Student: The target is a response regulator from Burkholderiales, possibly just one domain of it: MSTPISPSEPALRVGVVEDDMASRDTFVAMIGAQPDLALAMVAASCTEALDLLPQAPMDVLLVDLGLPDGSGLDVIRAARVQWPDCGILVSTIFGDEDHVLRSIEAGAMGYLLKDVSAAELAQEIRSLHAGGSPISPMVARKILARAAASLLPA

The starting binder is a nanobody, numbered sequentially along its chain: QVQLVETGGGLVQAGGSLRLSCAASGNTRNIYFMGWYRQAPGKQRELVAAISSSGNTFYADSVQGRFTISRDNAKNAVYLQMNSLTPEDTAVYFCNAAVLTRPGTGIAYEYWGQGTQVTVSS

Folding the sequences together gives this model.
Amino acid sequence: MSTPISPSEPALRVGVVEDDMASRDTFVAMIGAQPDLALAMVAASCTEALDLLPQAPMDVLLVDLGLPDGSGLDVIRAARVQWPDCGILVSTIFGDEDHVLRSIEAGAMGYLLKDVSAAELAQEIRSLHAGGSPISPMVARKILARAAASLLPA
Amino acid sequence: QVQLVETGGGLVQAGGSLRLSCAASGNTRNIYFMGWYRQAPGKQRELVAAISSSGNTFYADSVQGRFTISRDNAKNAVYLQMNSLTPEDTAVYFCNAAVLTRPGTGIAYEYWGQGTQVTVSS
């Protein structure tokens, strides 16, 4: 007696916004290699991301701040409006903390380096979705300093 | 829009080898990623191996060093060479293809084959 076999289980839906083709291809391949992750959309610019976002329900969005027009913050803001439950994970080459701080103010929830392994990328996406916030200690210190300044009398 | 046909499954003794094949047909222009997943009874589907259109390969830890994924771009086909098989490799193996609506970008869709049974006897 044969039993029906389901080919898949629900996976976390991940969007990628990255202008560099090699980095974009690497992230897409890493996400596709994870059985609990599935690609939702891929965009190479802010304009393209804004065009695609309404069509792509997603659980996590990986966003490069290094977009040519400096509009990675606009993508973050649009994603927060369109998909309020979507986790925002910023990708960067190295400690560009001022851009990362602005992205966190716009609604980013985590921060990763572009040279991570596939296993590390998957773990950070899962951690973010579970309510974690993978942020470097240096970026966290900048957030705390900004918060303290907001609470202090002039 | 994309049809995937798996072949090569069957029954094999532990320590043996099998080669799975998956051929894609239809609207295959923007296939970005092809891979093999497996699902044993009562378990979650898991990725076994995958290959991107640029040739990058990925393997589950449980199959690293034993399985090799490869592709033939002219045939839109991927192959999974499975060596040193154990009873824990028994599962239905599914071919998967990920497609983007634009070259290299766009909305992602997945297509699945119907699966091929691999049974490894002790």

Where do they meet?

Tutor: The binder's CDR1, CDR2 and nearby framework cover a target helix that includes D25, A29 and A33. CDR3 runs along the target's strand around V42 and reaches another helix bearing E48, D51 and L52. All the structures and effects we discuss are model predictions, untested by experiment.

Student: What happens with G to A at position 106 and I to V at position 107?

Tutor: Predicted binding is much weaker. In the starting CDR3, G106 forms a backbone hydrogen bond with target V42, and I107 rests against target L52, Q55 and A56. The mutant has no reliable pose. An added methyl might disturb the backbone pairing, or valine might reach too little surface, but we cannot separate the two.

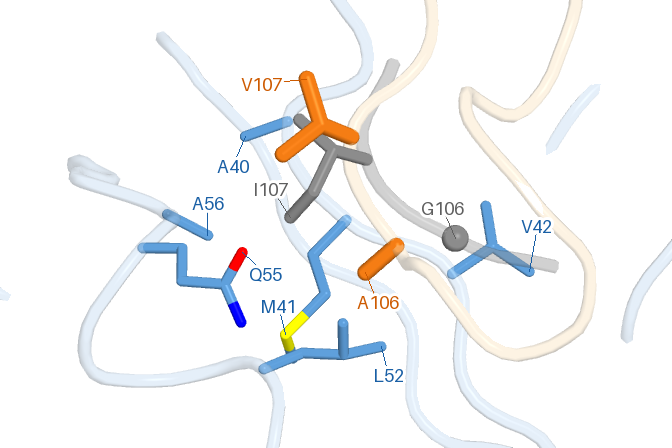
G to A at 106 and I to V at 107 near target V42, L52 and Q55, with old side chains gray, new ones orange and target residues blue. The close-ups each come from a single predicted structure, whose polar contacts are dashed; only those that persist from model to model count as bonds in the text.

Student: And L to M at position 100?

Tutor: Computed binding is essentially unchanged. Both side chains touch target V42 from CDR3, suggesting that either greasy residue serves. The starting design remains the current lead.

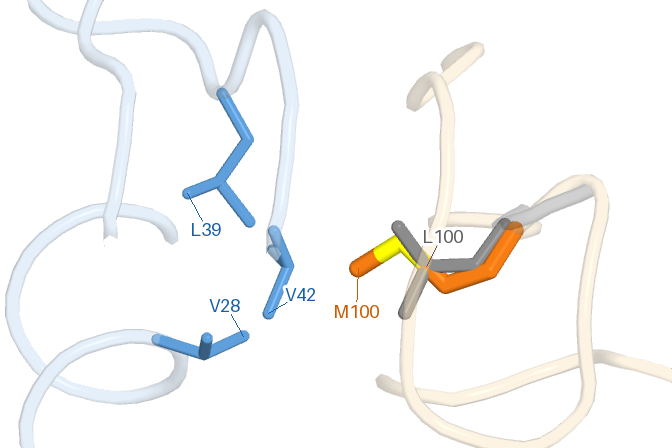
L to M at 100, with target V28, L39 and V42.

Student: What about I to R at position 107?

Tutor: It is predicted to impair binding. Arginine keeps contact with target Q55 and A56 and hydrogen-bonds to the Q55 backbone, but loses L52. The new bond apparently does not repay that hydrophobic contact.

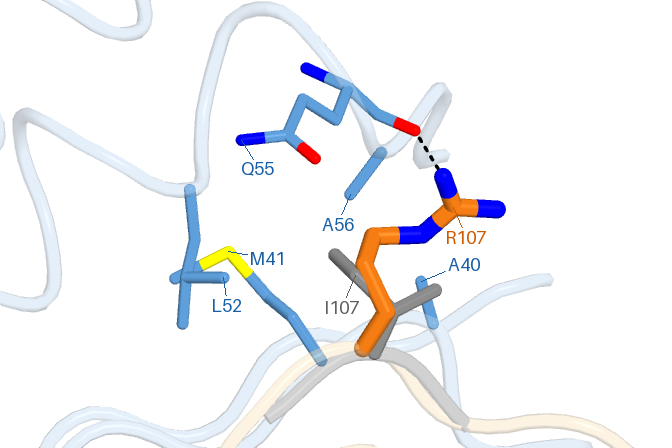
I to R at 107, with target L52, Q55 and A56.

Student: How does F to D at position 58 fare?

Tutor: The mutant is predicted to bind more weakly. This CDR2 phenylalanine covers target A29, M30, A33 and A118, whereas aspartate only grazes A33. A short, charged side chain is probably a poor cover for such a nonpolar patch.

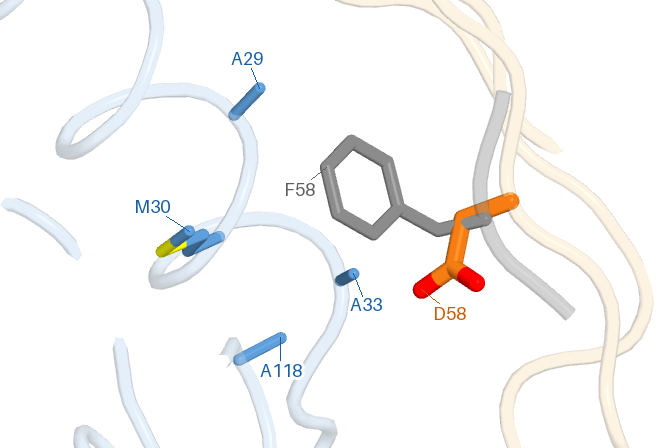
F to D at 58, with target A29, M30, A33 and A118.

Student: Suppose we combine Y to L at position 32 with I to T at position 107.

Tutor: The pair is disfavored by the calculation. In CDR1, leucine keeps tyrosine's contact with target V28 but loses D25, hydrogen bond included. Threonine at 107 retains only target Q55, giving up L52 and A56. Either loss could be responsible.

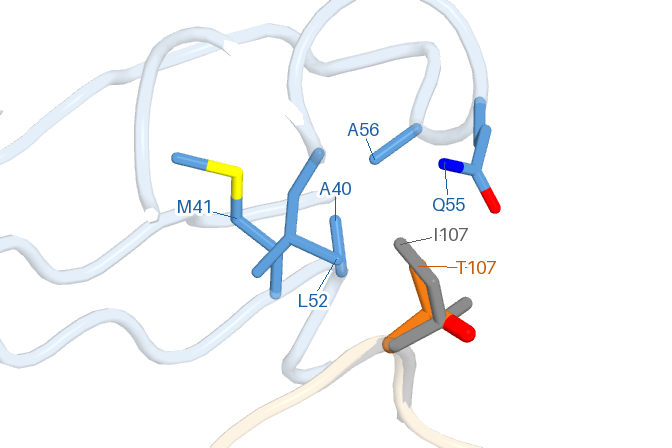
I to T at 107, with target L52, Q55 and A56.

Student: What about Y to N at position 32 with N to R at position 56?

Tutor: Predicted binding is stronger, and this mutant becomes the current lead. N32 loses target D25 and merely brushes V28. In CDR2, however, N56 had no consistent partner, while R56 lies against target T26 and hydrogen-bonds to it. Arginine's longer reach is a plausible source of the gain, though it is never tried alone.

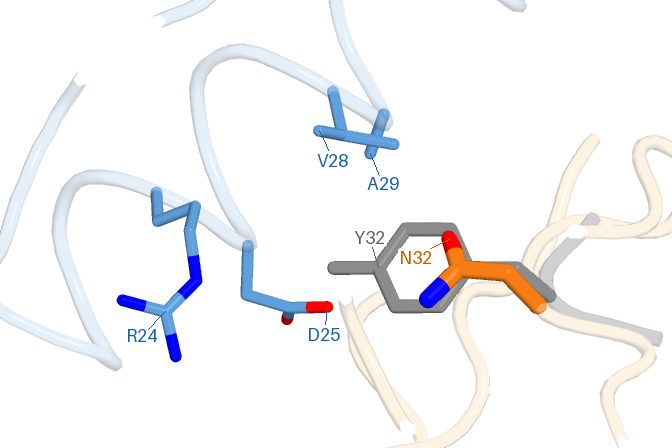
Y to N at 32, with target D25, V28 and A29.

Student: From there, what does T to G at position 105 do?

Tutor: Computed binding goes down sharply. This CDR3 threonine nestles among target R24, V42, A43 and E48 and hydrogen-bonds to E48. Glycine leaves just a faint touch on V42. Removing the side chain probably costs an anchor, and may also loosen the loop.

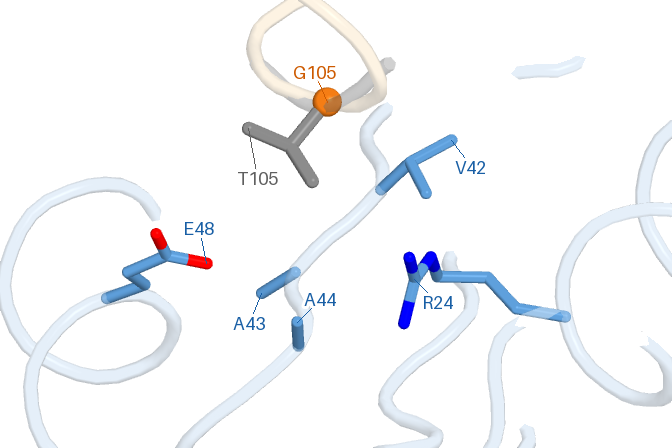
T to G at 105, with target R24, V42, A43 and E48.

Student: And S to A at position 52?

Tutor: The calculation has no real preference. In CDR2, serine skims target D25 and A29, and alanine skims only D25. Elsewhere, binder F33 loses target G32 and A33, and binder F58 loses target M30, without evident cost. The hydroxyl seems dispensable in this pose, but the current lead keeps it.

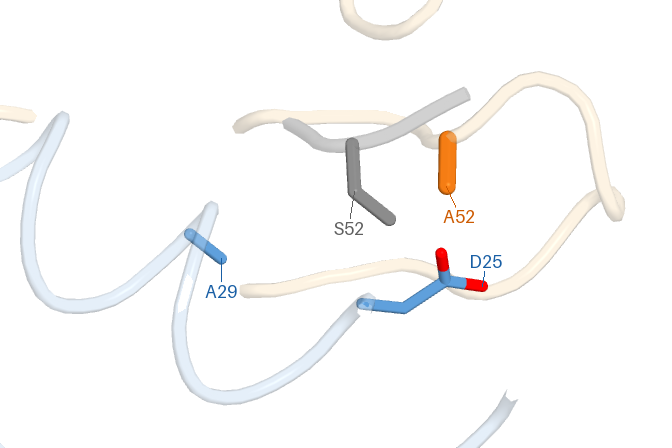
S to A at 52, with target D25 and A29.

Student: What about T to R at position 105?

Tutor: Predicted binding is weaker. Arginine forms a salt bridge with target E48 and touches A44, leaving threonine's contacts with R24, V42 and A43 behind. Its long, flexible chain may fit this spot poorly despite the complementary charge.

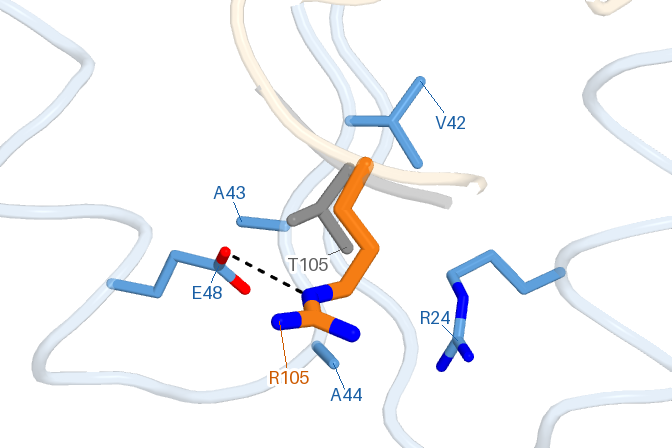
T to R at 105, with target R24, V42, A44 and E48.

Student: Take L to I at position 100, G to V at position 106 and A to M at position 108 together.

Tutor: They are strongly disfavored, and no trustworthy pose emerges. In the current lead, L100 touches target V42, G106 pairs with its backbone, and A108 pairs with the backbone of target A40 while touching L39. Bulkier residues could crowd this close approach to the strand. Both mutants replacing G106 lose the pose, which is suggestive, but neither isolates it.

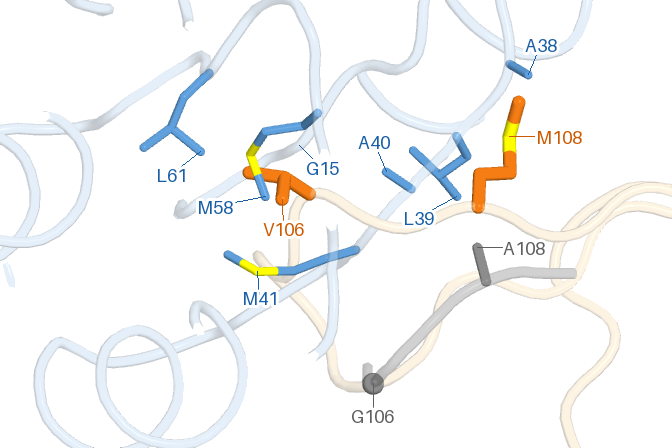
G to V at 106 and A to M at 108, laid onto the earlier design's pose beside target L39, A40 and M41.

Student: How about N to Y at position 32, F to M at position 33 and G to S at position 104?

Tutor: This mutant is predicted to bind more tightly and becomes the current lead. The restored tyrosine lies against target V28 and L39, which improves on asparagine's light touch. M33 in CDR1 keeps target A29 and G32 but loses A33. In CDR3, S104 hydrogen-bonds to target R24, which glycine only brushed. Meanwhile, framework Y37 loses target P35 and its bond to the G32 backbone, and framework L47 loses target A33. The gains seem to outweigh the losses, but no single substitution can take the credit.

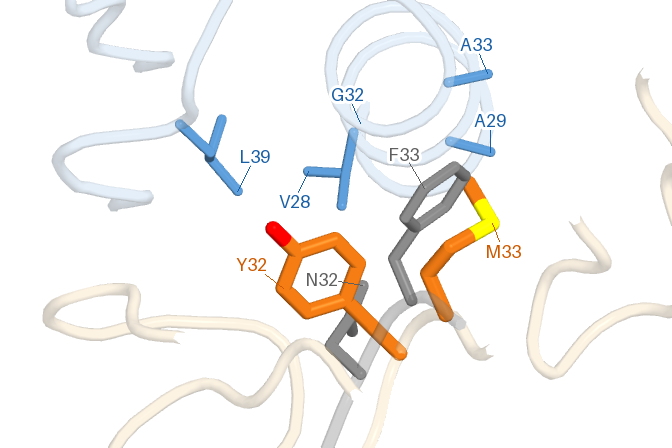
F to M at 33 and N to Y at 32, with target V28, A29, G32 and L39.

Student: What does Y to F at position 32 do?

Tutor: Predicted binding holds level. Phenylalanine meets the same target V28 and L39, and framework R45 gains a hydrogen bond to the backbone of target I5. Tyrosine's hydroxyl appears to add little here, though tyrosine stays.

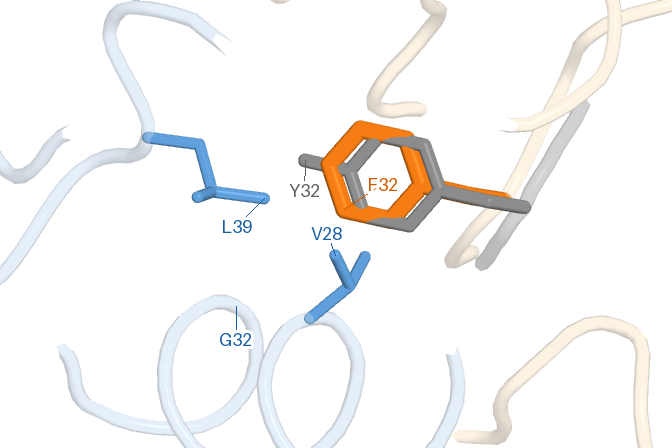
Y to F at 32, with target V28, G32 and L39.

Student: And A to I at position 98?

Tutor: It is predicted to improve binding, so it joins the current lead. Alanine at this CDR3 position has no lasting contact, and isoleucine only just reaches target V28 and L39. But the pose shifts: binder Y32 leaves target L39 to lie against D25, hydrogen-bonding to its side chain and backbone. Binder M33 loses target G32, and binder F58 loses target M30. The benefit may come from reseating the binder, since isoleucine's own contacts explain little.

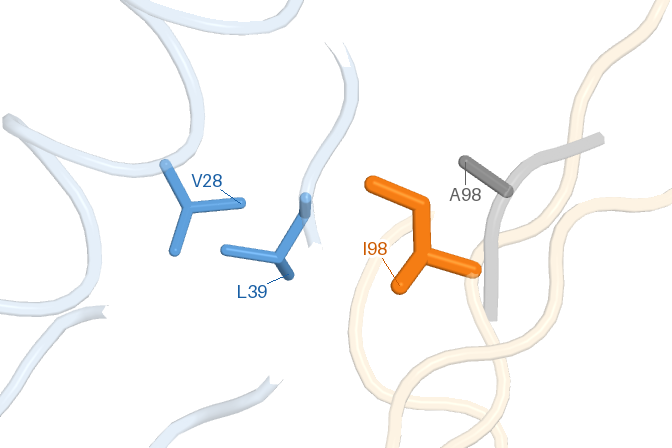
A to I at 98, with target V28 and L39.

Student: What about T to H at position 105?

Tutor: Computed binding stays about the same, so threonine remains. Histidine keeps the contact and hydrogen bond with target E48 but gives up V42, A43 and A44. Binder I98 settles against target L39, while binder Y32 loosens its hold on target D25 and binder R102 loses its salt bridge to E48. Taken with glycine and arginine, this suggests that 105 suits a moderately sized hydrogen-bonding partner for E48.

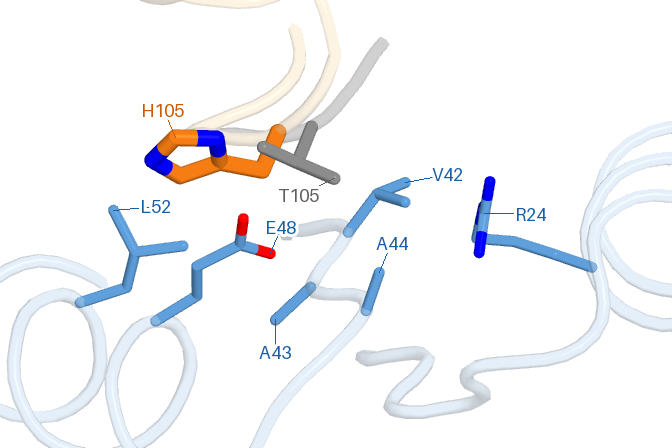
T to H at 105, with target V42, A43, A44 and E48.

Student: How does Y to D at position 32 fare?

Tutor: Predicted binding hardly moves. Tyrosine's bonds to target D25 and contact with V28 disappear, and aspartate puts a negative charge beside D25. Binder M33 also loses target A29, and binder L100 loses target V42. The contacts do not explain this tolerance, and they caution against crediting Y32 for the preceding gain. The current lead is unchanged.

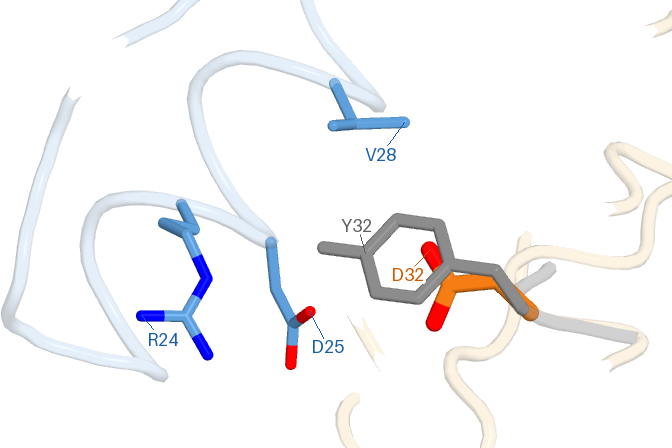
Y to D at 32, with target R24, D25 and V28.

Student: And R to T at position 102?

Tutor: It is neither favored nor disfavored. This CDR3 arginine forms salt bridges with target E48 and D51 and touches L52, while threonine makes no persistent contact. Exposed salt bridges often yield little because water competes for the charges, which may apply here. Arginine stays.

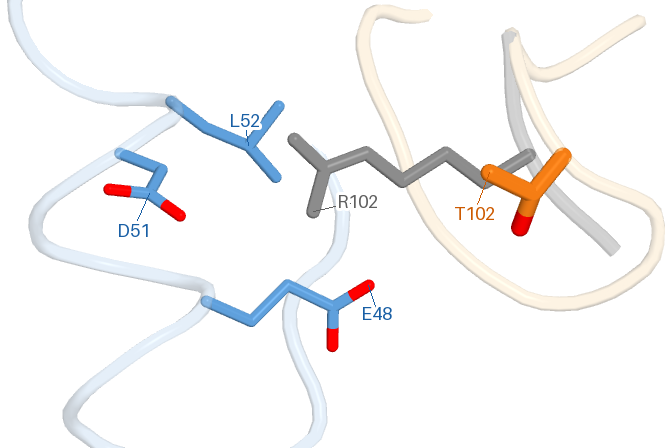
R to T at 102, with target E48, D51 and L52.

Student: What about Y to L at position 32, S to K at position 52 and I to V at position 98?

Tutor: The mutant is predicted to bind far more weakly, with no dependable pose. In the current lead, binder Y32 and S52 both hydrogen-bond to target D25, and binder I98 sits lightly by target V28 and L39. Lysine may be too long for serine's place, or valine may undo the shifted pose. The three effects cannot be untangled.

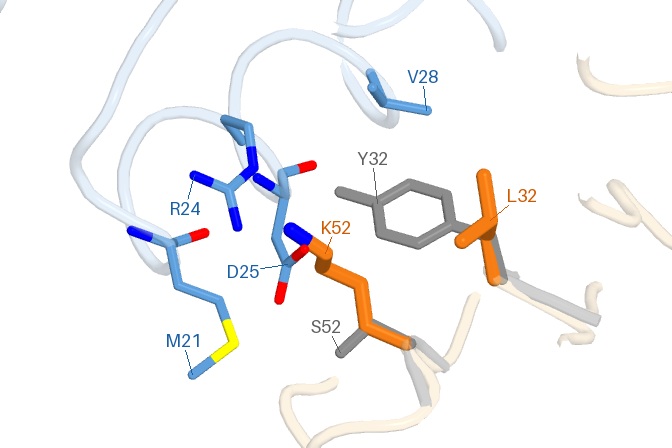
S to K at 52 and Y to L at 32, laid onto the earlier design's pose beside target M21, D25 and V28.

Student: Which design is best overall?

Tutor: The current lead, with much stronger predicted binding than the start and a confidently modelled interface. It carries F to M at position 33, N to R at position 56, A to I at position 98 and G to S at position 104: QVQLVETGGGLVQAGGSLRLSCAASGNTRNIYMMGWYRQAPGKQRELVAAISSSGRTFYADSVQGRFTISRDNAKNAVYLQMNSLTPEDTAVYFCNAIVLTRPSTGIAYEYWGQGTQVTVSS

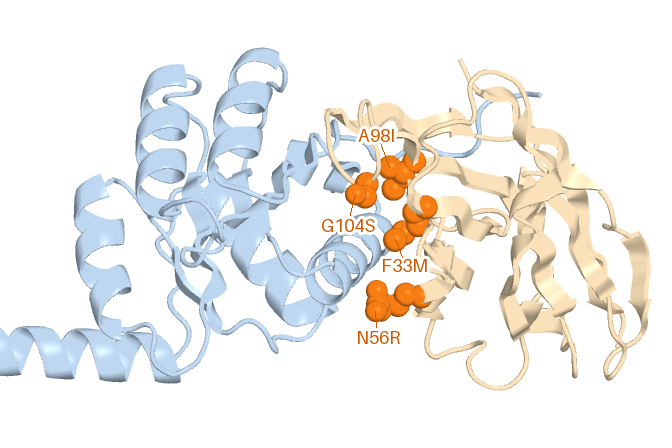
The final complex, with the target pale blue, the binder pale orange and side chains that differ from the start as orange spheres.

Student: So what does this target want from a binder?

Tutor: The predictions favor a CDR3 that hugs the target's strand, with small G106 and A108 pairing with the backbone of target V42 and A40. Beside them, they favor threonine or histidine at 105 to bond with target E48, and hydrophobic isoleucine at 107 against target L52. Leucine or methionine at 100 covers target V42, and isoleucine is preferred to alanine at 98.

Along the first helix, they favor the ring of F58, which ends up over target D25, T26 and A29, with binder M33 nearby. Target D25 gathers polar partners: binder Y32, S52 and S54 hydrogen-bond to it, and R56 forms a salt bridge. Not every such contact matters, since positions 32 and 102 tolerate losing theirs.

The calculations argue against aspartate at 58, glycine or arginine at 105, and arginine at 107. Less certainly, because the evidence comes from combined substitutions, they discourage extra bulk at 52, 106 and 108.